# Side-chain swaps in a minibinder against a bacterial four helix bundle protein

Target, a bacterial four helix bundle protein: MAVRKLESLDAWRVAQELAYQAYVLTLEQGLAKHFALIDQVRRASLSVPANIAEGYALGTTLQFLRCLKLALGSTVELKSHLAVLRRLPIRLDSDVNAVITLSDRVARMIIGLIRSLGCRPR

Starting binder: MSEKILRRLERFAELLEISVKFFEKLFKKKGEDEKTVKDFLSWFAEVFGKKAKKSLERELARAAS

Every structure and effect reported here was predicted by computer, and none was measured.

## Candidate 1: L26F/F27Y

L26F/F27Y ranked far lower than the starting design, the first incumbent. On the binder's first helix, Leu26 had rested against target Glu17 and Tyr20, and Phe27 against Tyr20. Both swaps added bulk there, but the model could not place the candidate reliably, leaving the cause open.

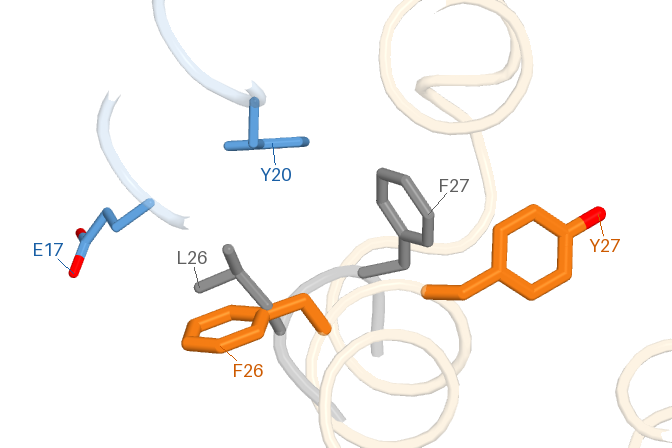
L26F/F27Y overlaid on the earlier pose near target Glu17 and Tyr20, with old side chains gray, new ones orange and target residues blue. Only one of the repeated predictions is pictured each time, with dashes for its possible hydrogen bonds; a bond that most other predictions lack is treated as absent in the text.

## Candidate 2: S55T/R62Y

S55T/R62Y was expected to be a much weaker binder. On the binder's second helix, Ser55 had lain against target Glu54, while Arg62 only grazed target Gln63. No dependable binding mode emerged, and these modest contacts did not explain the drop.

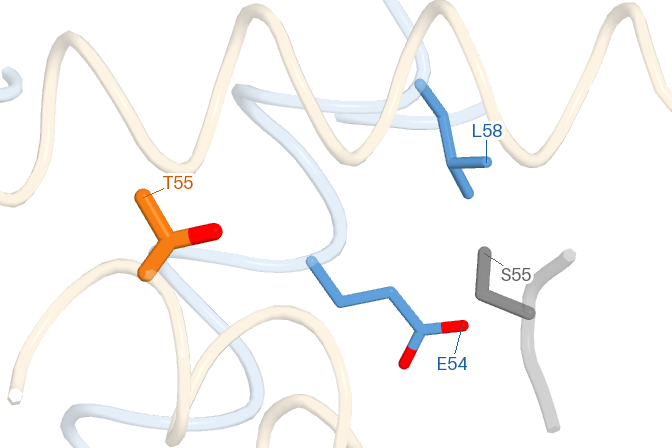
S55T superimposed on the earlier pose, with target Glu54 and Leu58.

## Candidate 3: R11G/F40L

R11G/F40L also ranked far lower, with an uncertain placement. Binder Arg11 had covered target Ala57, and Phe40 had nestled among target Tyr20, Tyr23 and Leu46. Glycine tends to loosen helices and leucine offers less surface than phenylalanine, so either swap could have been responsible.

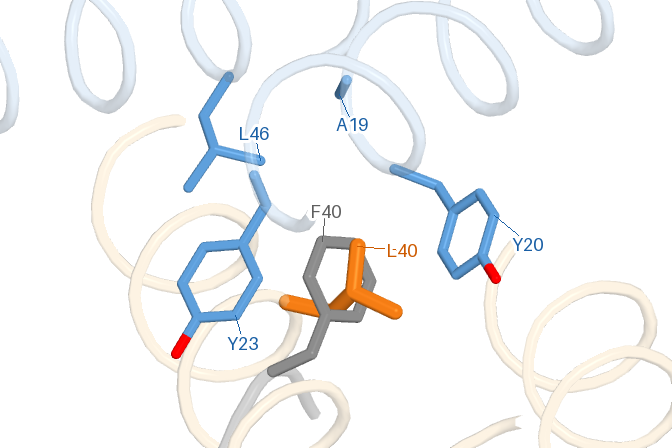
F40L overlaid on the earlier pose, with target Ala19, Tyr20, Tyr23 and Leu46.

## Candidate 4: K30F

K30F alone gave a much weaker predicted binder. Binder Lys30, at the end of the first helix, had lain along target Tyr20. A rigid ring may have fitted there less well than a flexible, charged chain, although the predicted complex was too uncertain to show this.

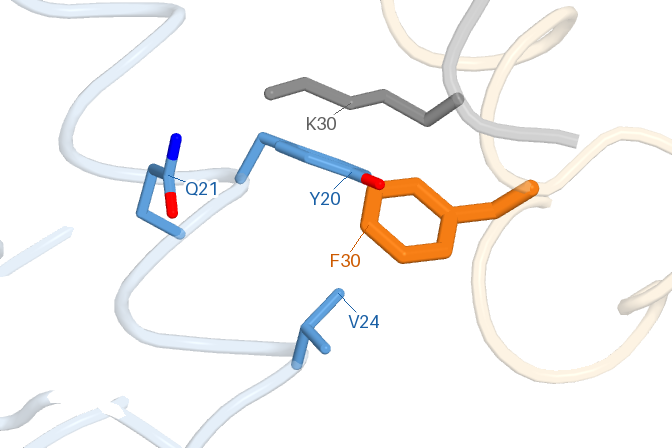
K30F superimposed on the earlier pose, with target Tyr20, Gln21 and Val24.

## Candidate 5: L15I/E32R

L15I/E32R ranked far below the incumbent. Binder Leu15 had contacted target Ala53, Tyr56 and Ala57, and Glu32 in the loop had hydrogen-bonded to target Tyr20. Arginine cannot accept that bond as glutamate can, but with no credible pose, neither swap could be singled out.

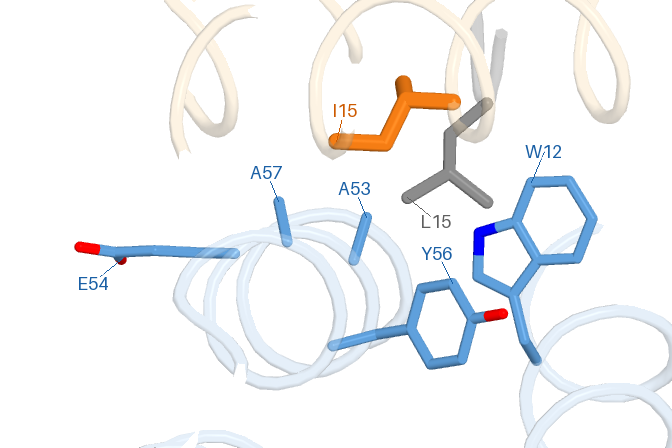
L15I overlaid on the earlier pose, with target Trp12, Ala53, Glu54, Tyr56 and Ala57.

## Candidate 6: W43D/V47M

W43D/V47M was expected to be a stronger binder and became the incumbent. On the binder's second helix, Trp43 had spread over target Tyr23, Arg42 and Leu46, whereas Asp43 stayed against Tyr23 and hydrogen-bonded to it. Binder Met47 reached target Arg43 and Ser47, where Val47 had touched Leu46.

Binder Phe44 and Phe48 also gained contact with target Ala50, although binder Ser19 lost its hydrogen bond to target Gln16. The polar bond and the longer, flexible chain may both have helped, but they were not tested separately.

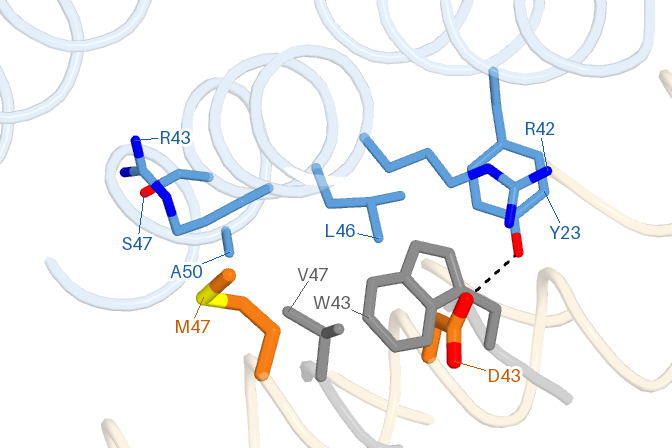
W43D/V47M with target Tyr23, Arg42, Arg43, Leu46, Ser47 and Ala50.

## Candidate 7: K51N/S55W

K51N/S55W ranked lower than the new incumbent. Binder Lys51 had lain across target Ala50, Asn51 and Glu54, hydrogen-bonding to Asn51. The shorter asparagine bonded instead to Glu54 and the Ala50 backbone. Binder Trp55 leaned on target Leu58, which serine had hardly reached, and bonded to its backbone. These new bonds apparently did not offset the losses, which included binder Phe22 against target Trp12 and Phe44 against Ala50.

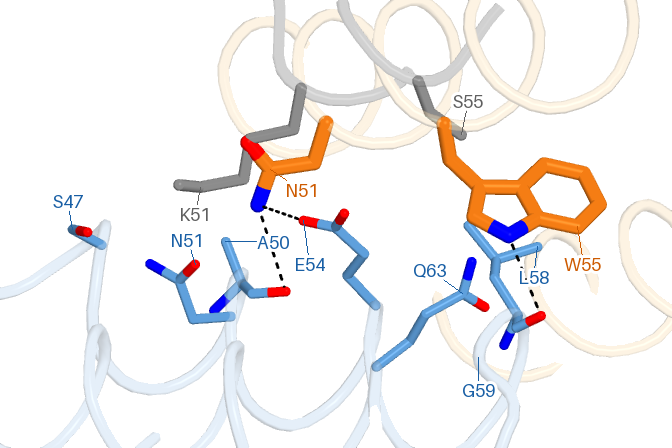
K51N/S55W with nearby target residues, including Ala50, Asn51, Glu54 and Leu58.

## Candidate 8: L15F

With L15F, the design was expected to be a much weaker binder. Binder Leu15 had touched target Leu6, Tyr56 and Ala57. The ring exchanged Leu6 for Ala53, and binder Phe44 came away from target Ala50. Phenylalanine may have been too bulky to let the helices sit closely over these alanines.

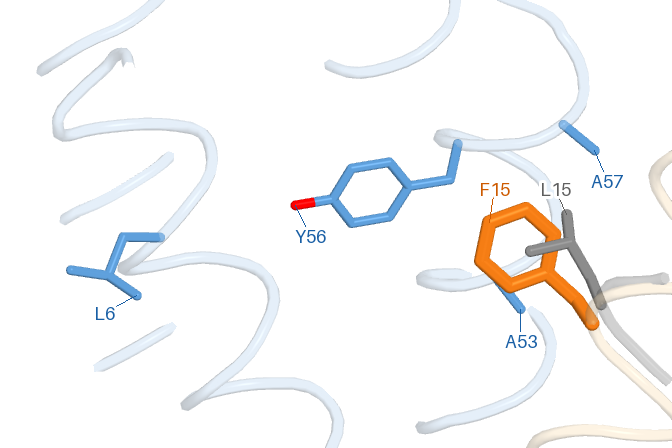
L15F with target Leu6, Ala53, Tyr56 and Ala57.

## Candidate 9: K51E

K51E ranked far lower. It removed binder Lys51's packing and its hydrogen bond to target Asn51, and placed a negative charge beside target Glu54. Repulsion between the two carboxylates probably compounded the lost contacts.

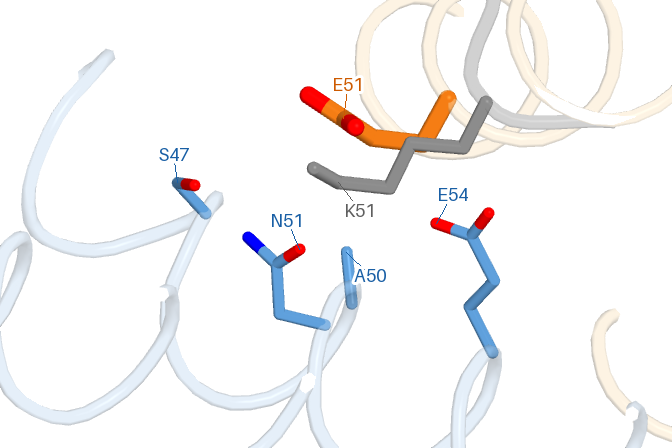
K51E with target Ser47, Ala50, Asn51 and Glu54.

## Candidate 10: L15F/R62Q

L15F/R62Q was likewise expected to be a far weaker binder. Binder Phe15 kept leucine's contacts with target Leu6, Tyr56 and Ala57 and added Ala53, while neither arginine nor glutamine at binder position 62 engaged the target consistently. Since L15F had been costly alone, the ring was the likelier cause despite its extra contact.

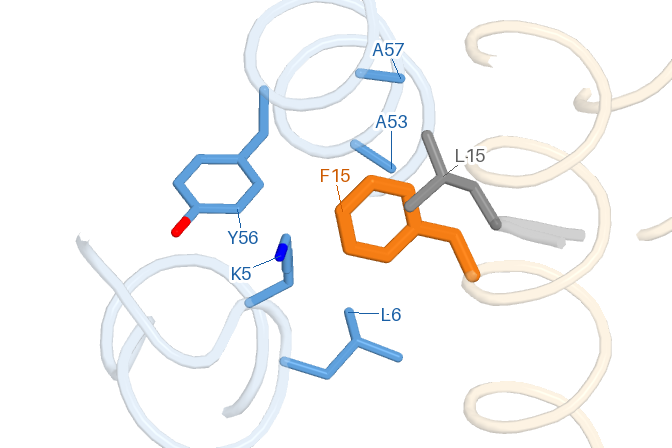
L15F with target Lys5, Leu6, Ala53, Tyr56 and Ala57.

## Candidate 11: K30D/K51N

K30D/K51N ranked below the incumbent. Binder Asp30 kept lysine's contact with target Tyr20 and added a hydrogen bond to it. Asparagine at binder position 51 again bonded to the target Ala50 backbone and lost target Asn51. As in candidate 7, binder Phe22 left target Trp12 and Phe44 left Ala50, which pointed toward the shared K51N without isolating it.

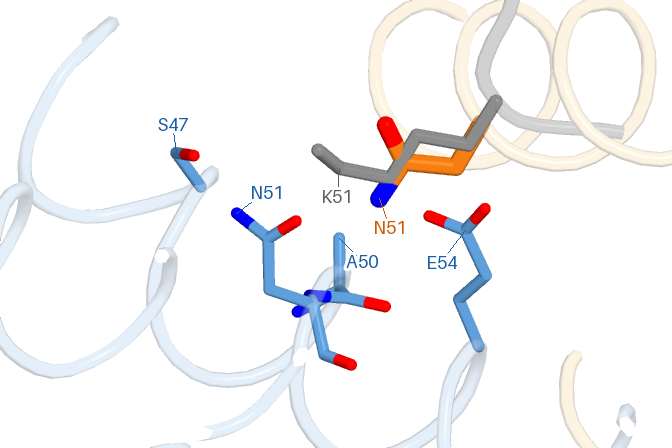
K51N with target Ser47, Ala50, Asn51 and Glu54.

## Candidate 12: F23S

F23S was expected to be a much stronger binder and took over as the incumbent. Binder Phe23, on the first helix, had pressed against target Gln16 and Ala19, whereas serine hydrogen-bonded to Gln16. A small hydroxyl plausibly suited that amide better than a ring did.

Neighbouring contacts shifted too. Binder Ser19 met target Trp12, Phe22 met Glu7 and Phe27 met Glu17, while binder Ile18 left target Trp12, Phe22 left Gln16 and Leu26 left Tyr20. Removing bulk may have let the helix settle differently.

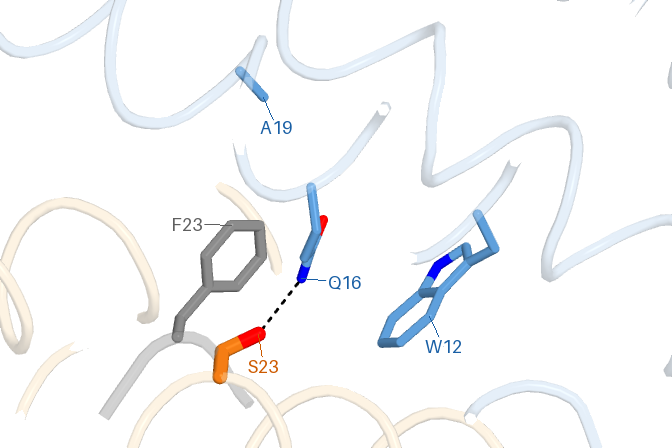
F23S with target Trp12, Gln16 and Ala19.

## Candidate 13: D33Q/F48L

D33Q/F48L ranked far lower than the F23S incumbent. Binder Phe48 had covered target Ala50, Ala53 and Glu54, but leucine only brushed the alanines. In the loop, Gln33 lost aspartate's marginal contact with target Tyr20. The missing ring seemed the likelier cause, though it was not tested alone.

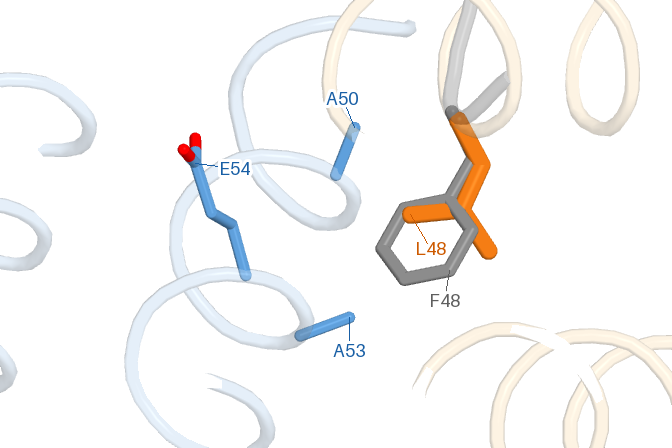
F48L with target Ala50, Ala53 and Glu54.

## Candidate 14: F40V/M47W

F40V/M47W gave a much weaker predicted binder that could not be placed with confidence. Binder Phe40 had filled the space among target Ala19, Tyr20, Tyr23 and Leu46, and Met47 had lain against target Arg43 and Leu46. Valine may have left a gap, or tryptophan may have crowded the surface.

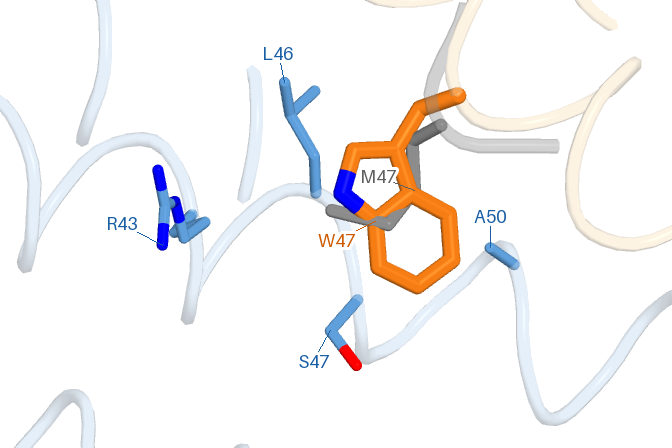
M47W with target Arg43, Leu46, Ser47 and Ala50.

## Candidate 15: L15Y/K51R

L15Y/K51R ranked far lower. Binder Tyr15 touched target Leu6, Tyr56 and Ala57, just as leucine had. Binder Arg51 kept lysine's hydrogen bond to target Asn51, added another to Ser47 and formed a salt bridge with Glu54. These contacts did not explain the drop, though the L15F results cast suspicion on the ring at position 15.

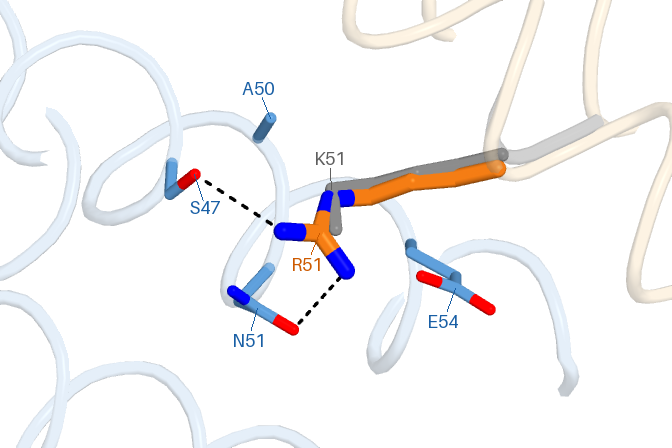
K51R with target Ser47, Ala50, Asn51 and Glu54.

## Candidate 16: L15V/L26I

L15V/L26I ranked higher and became the incumbent. Binder Val15 kept target Tyr56 and Ala57 and traded Leu6 for Ala53. Binder Leu26 had scarcely touched target Glu17, and Ile26 made no lasting contact. Binder Phe27, Phe40 and Phe44 all gained contact with target Gln16, while Phe48 lost Ala50. The smaller valine may have allowed a closer approach, but its share of the gain was not isolated.

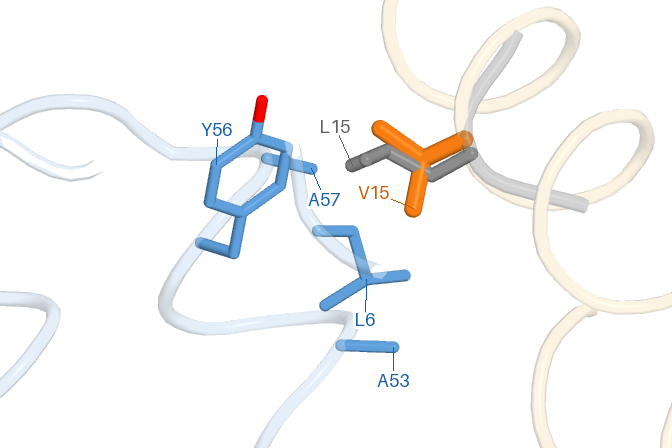
L15V with target Leu6, Ala53, Tyr56 and Ala57.

## Candidate 17: K50R

K50R ranked about level with the incumbent and was not retained. Neither lysine nor arginine at this second-helix position of the binder contacted the target steadily, consistent with an exchange of like charges having little effect.

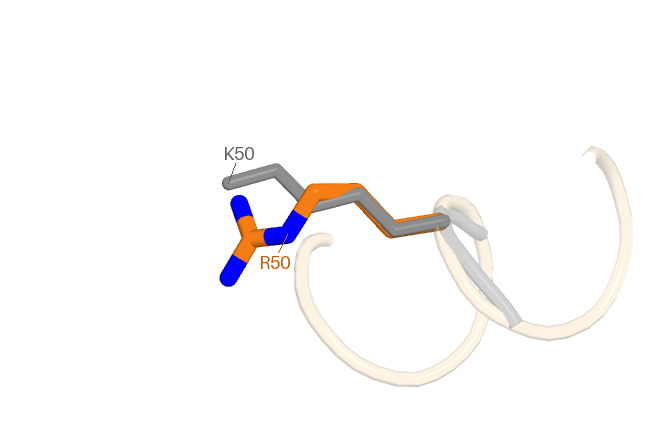
K50R, with no target residue near enough to be drawn.

## Final design

Candidate 16 was the best overall, carrying L15V, F23S, L26I, W43D and V47M. It had a confidently modelled interface and was expected to be a much stronger binder than the starting design.

Final binder: MSEKILRRLERFAEVLEISVKFSEKIFKKKGEDEKTVKDFLSDFAEMFGKKAKKSLERELARAAS

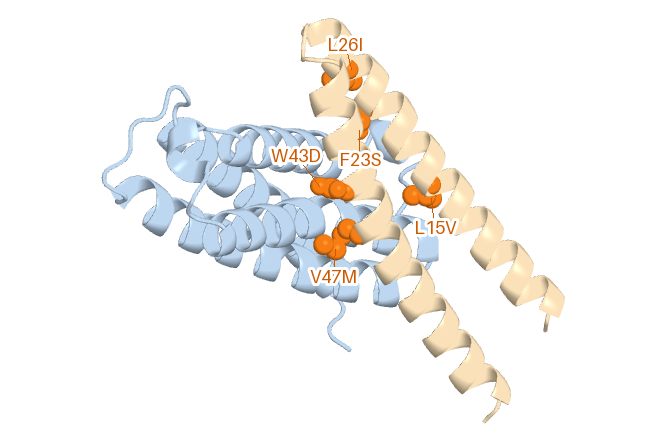
The final complex, with the target pale blue, the binder pale orange and side chains that differ from the start as orange spheres.

## What the predictions favored

On the binder's first helix, the predictions favored small side chains at two sites: serine at 23, bonding to target Gln16, and valine at 15, over target Ala53, Tyr56 and Ala57. Binder Arg8, Arg11 and Phe12 covered the patch around target Ala57 and Leu58, and Phe22 lay against target Trp12. Near the loop, binder Phe27 and Glu32 held target Tyr20, and Lys30 formed a salt bridge with target Glu17.

On the second helix, the favored design kept phenylalanines at 40, 44 and 48, spanning the target from Tyr20 and Leu46 to Ala53. Aspartate at 43 and methionine at 47 were favored as a pair, and lysine at 51 bonded to target Asn51.

The predictions argued against aromatic rings at binder positions 15 and 23, phenylalanine at 30, and a negative charge at 51 beside target Glu54. Shrinking Phe40 or Phe48, or putting asparagine at 51, also fared poorly, though only in paired swaps.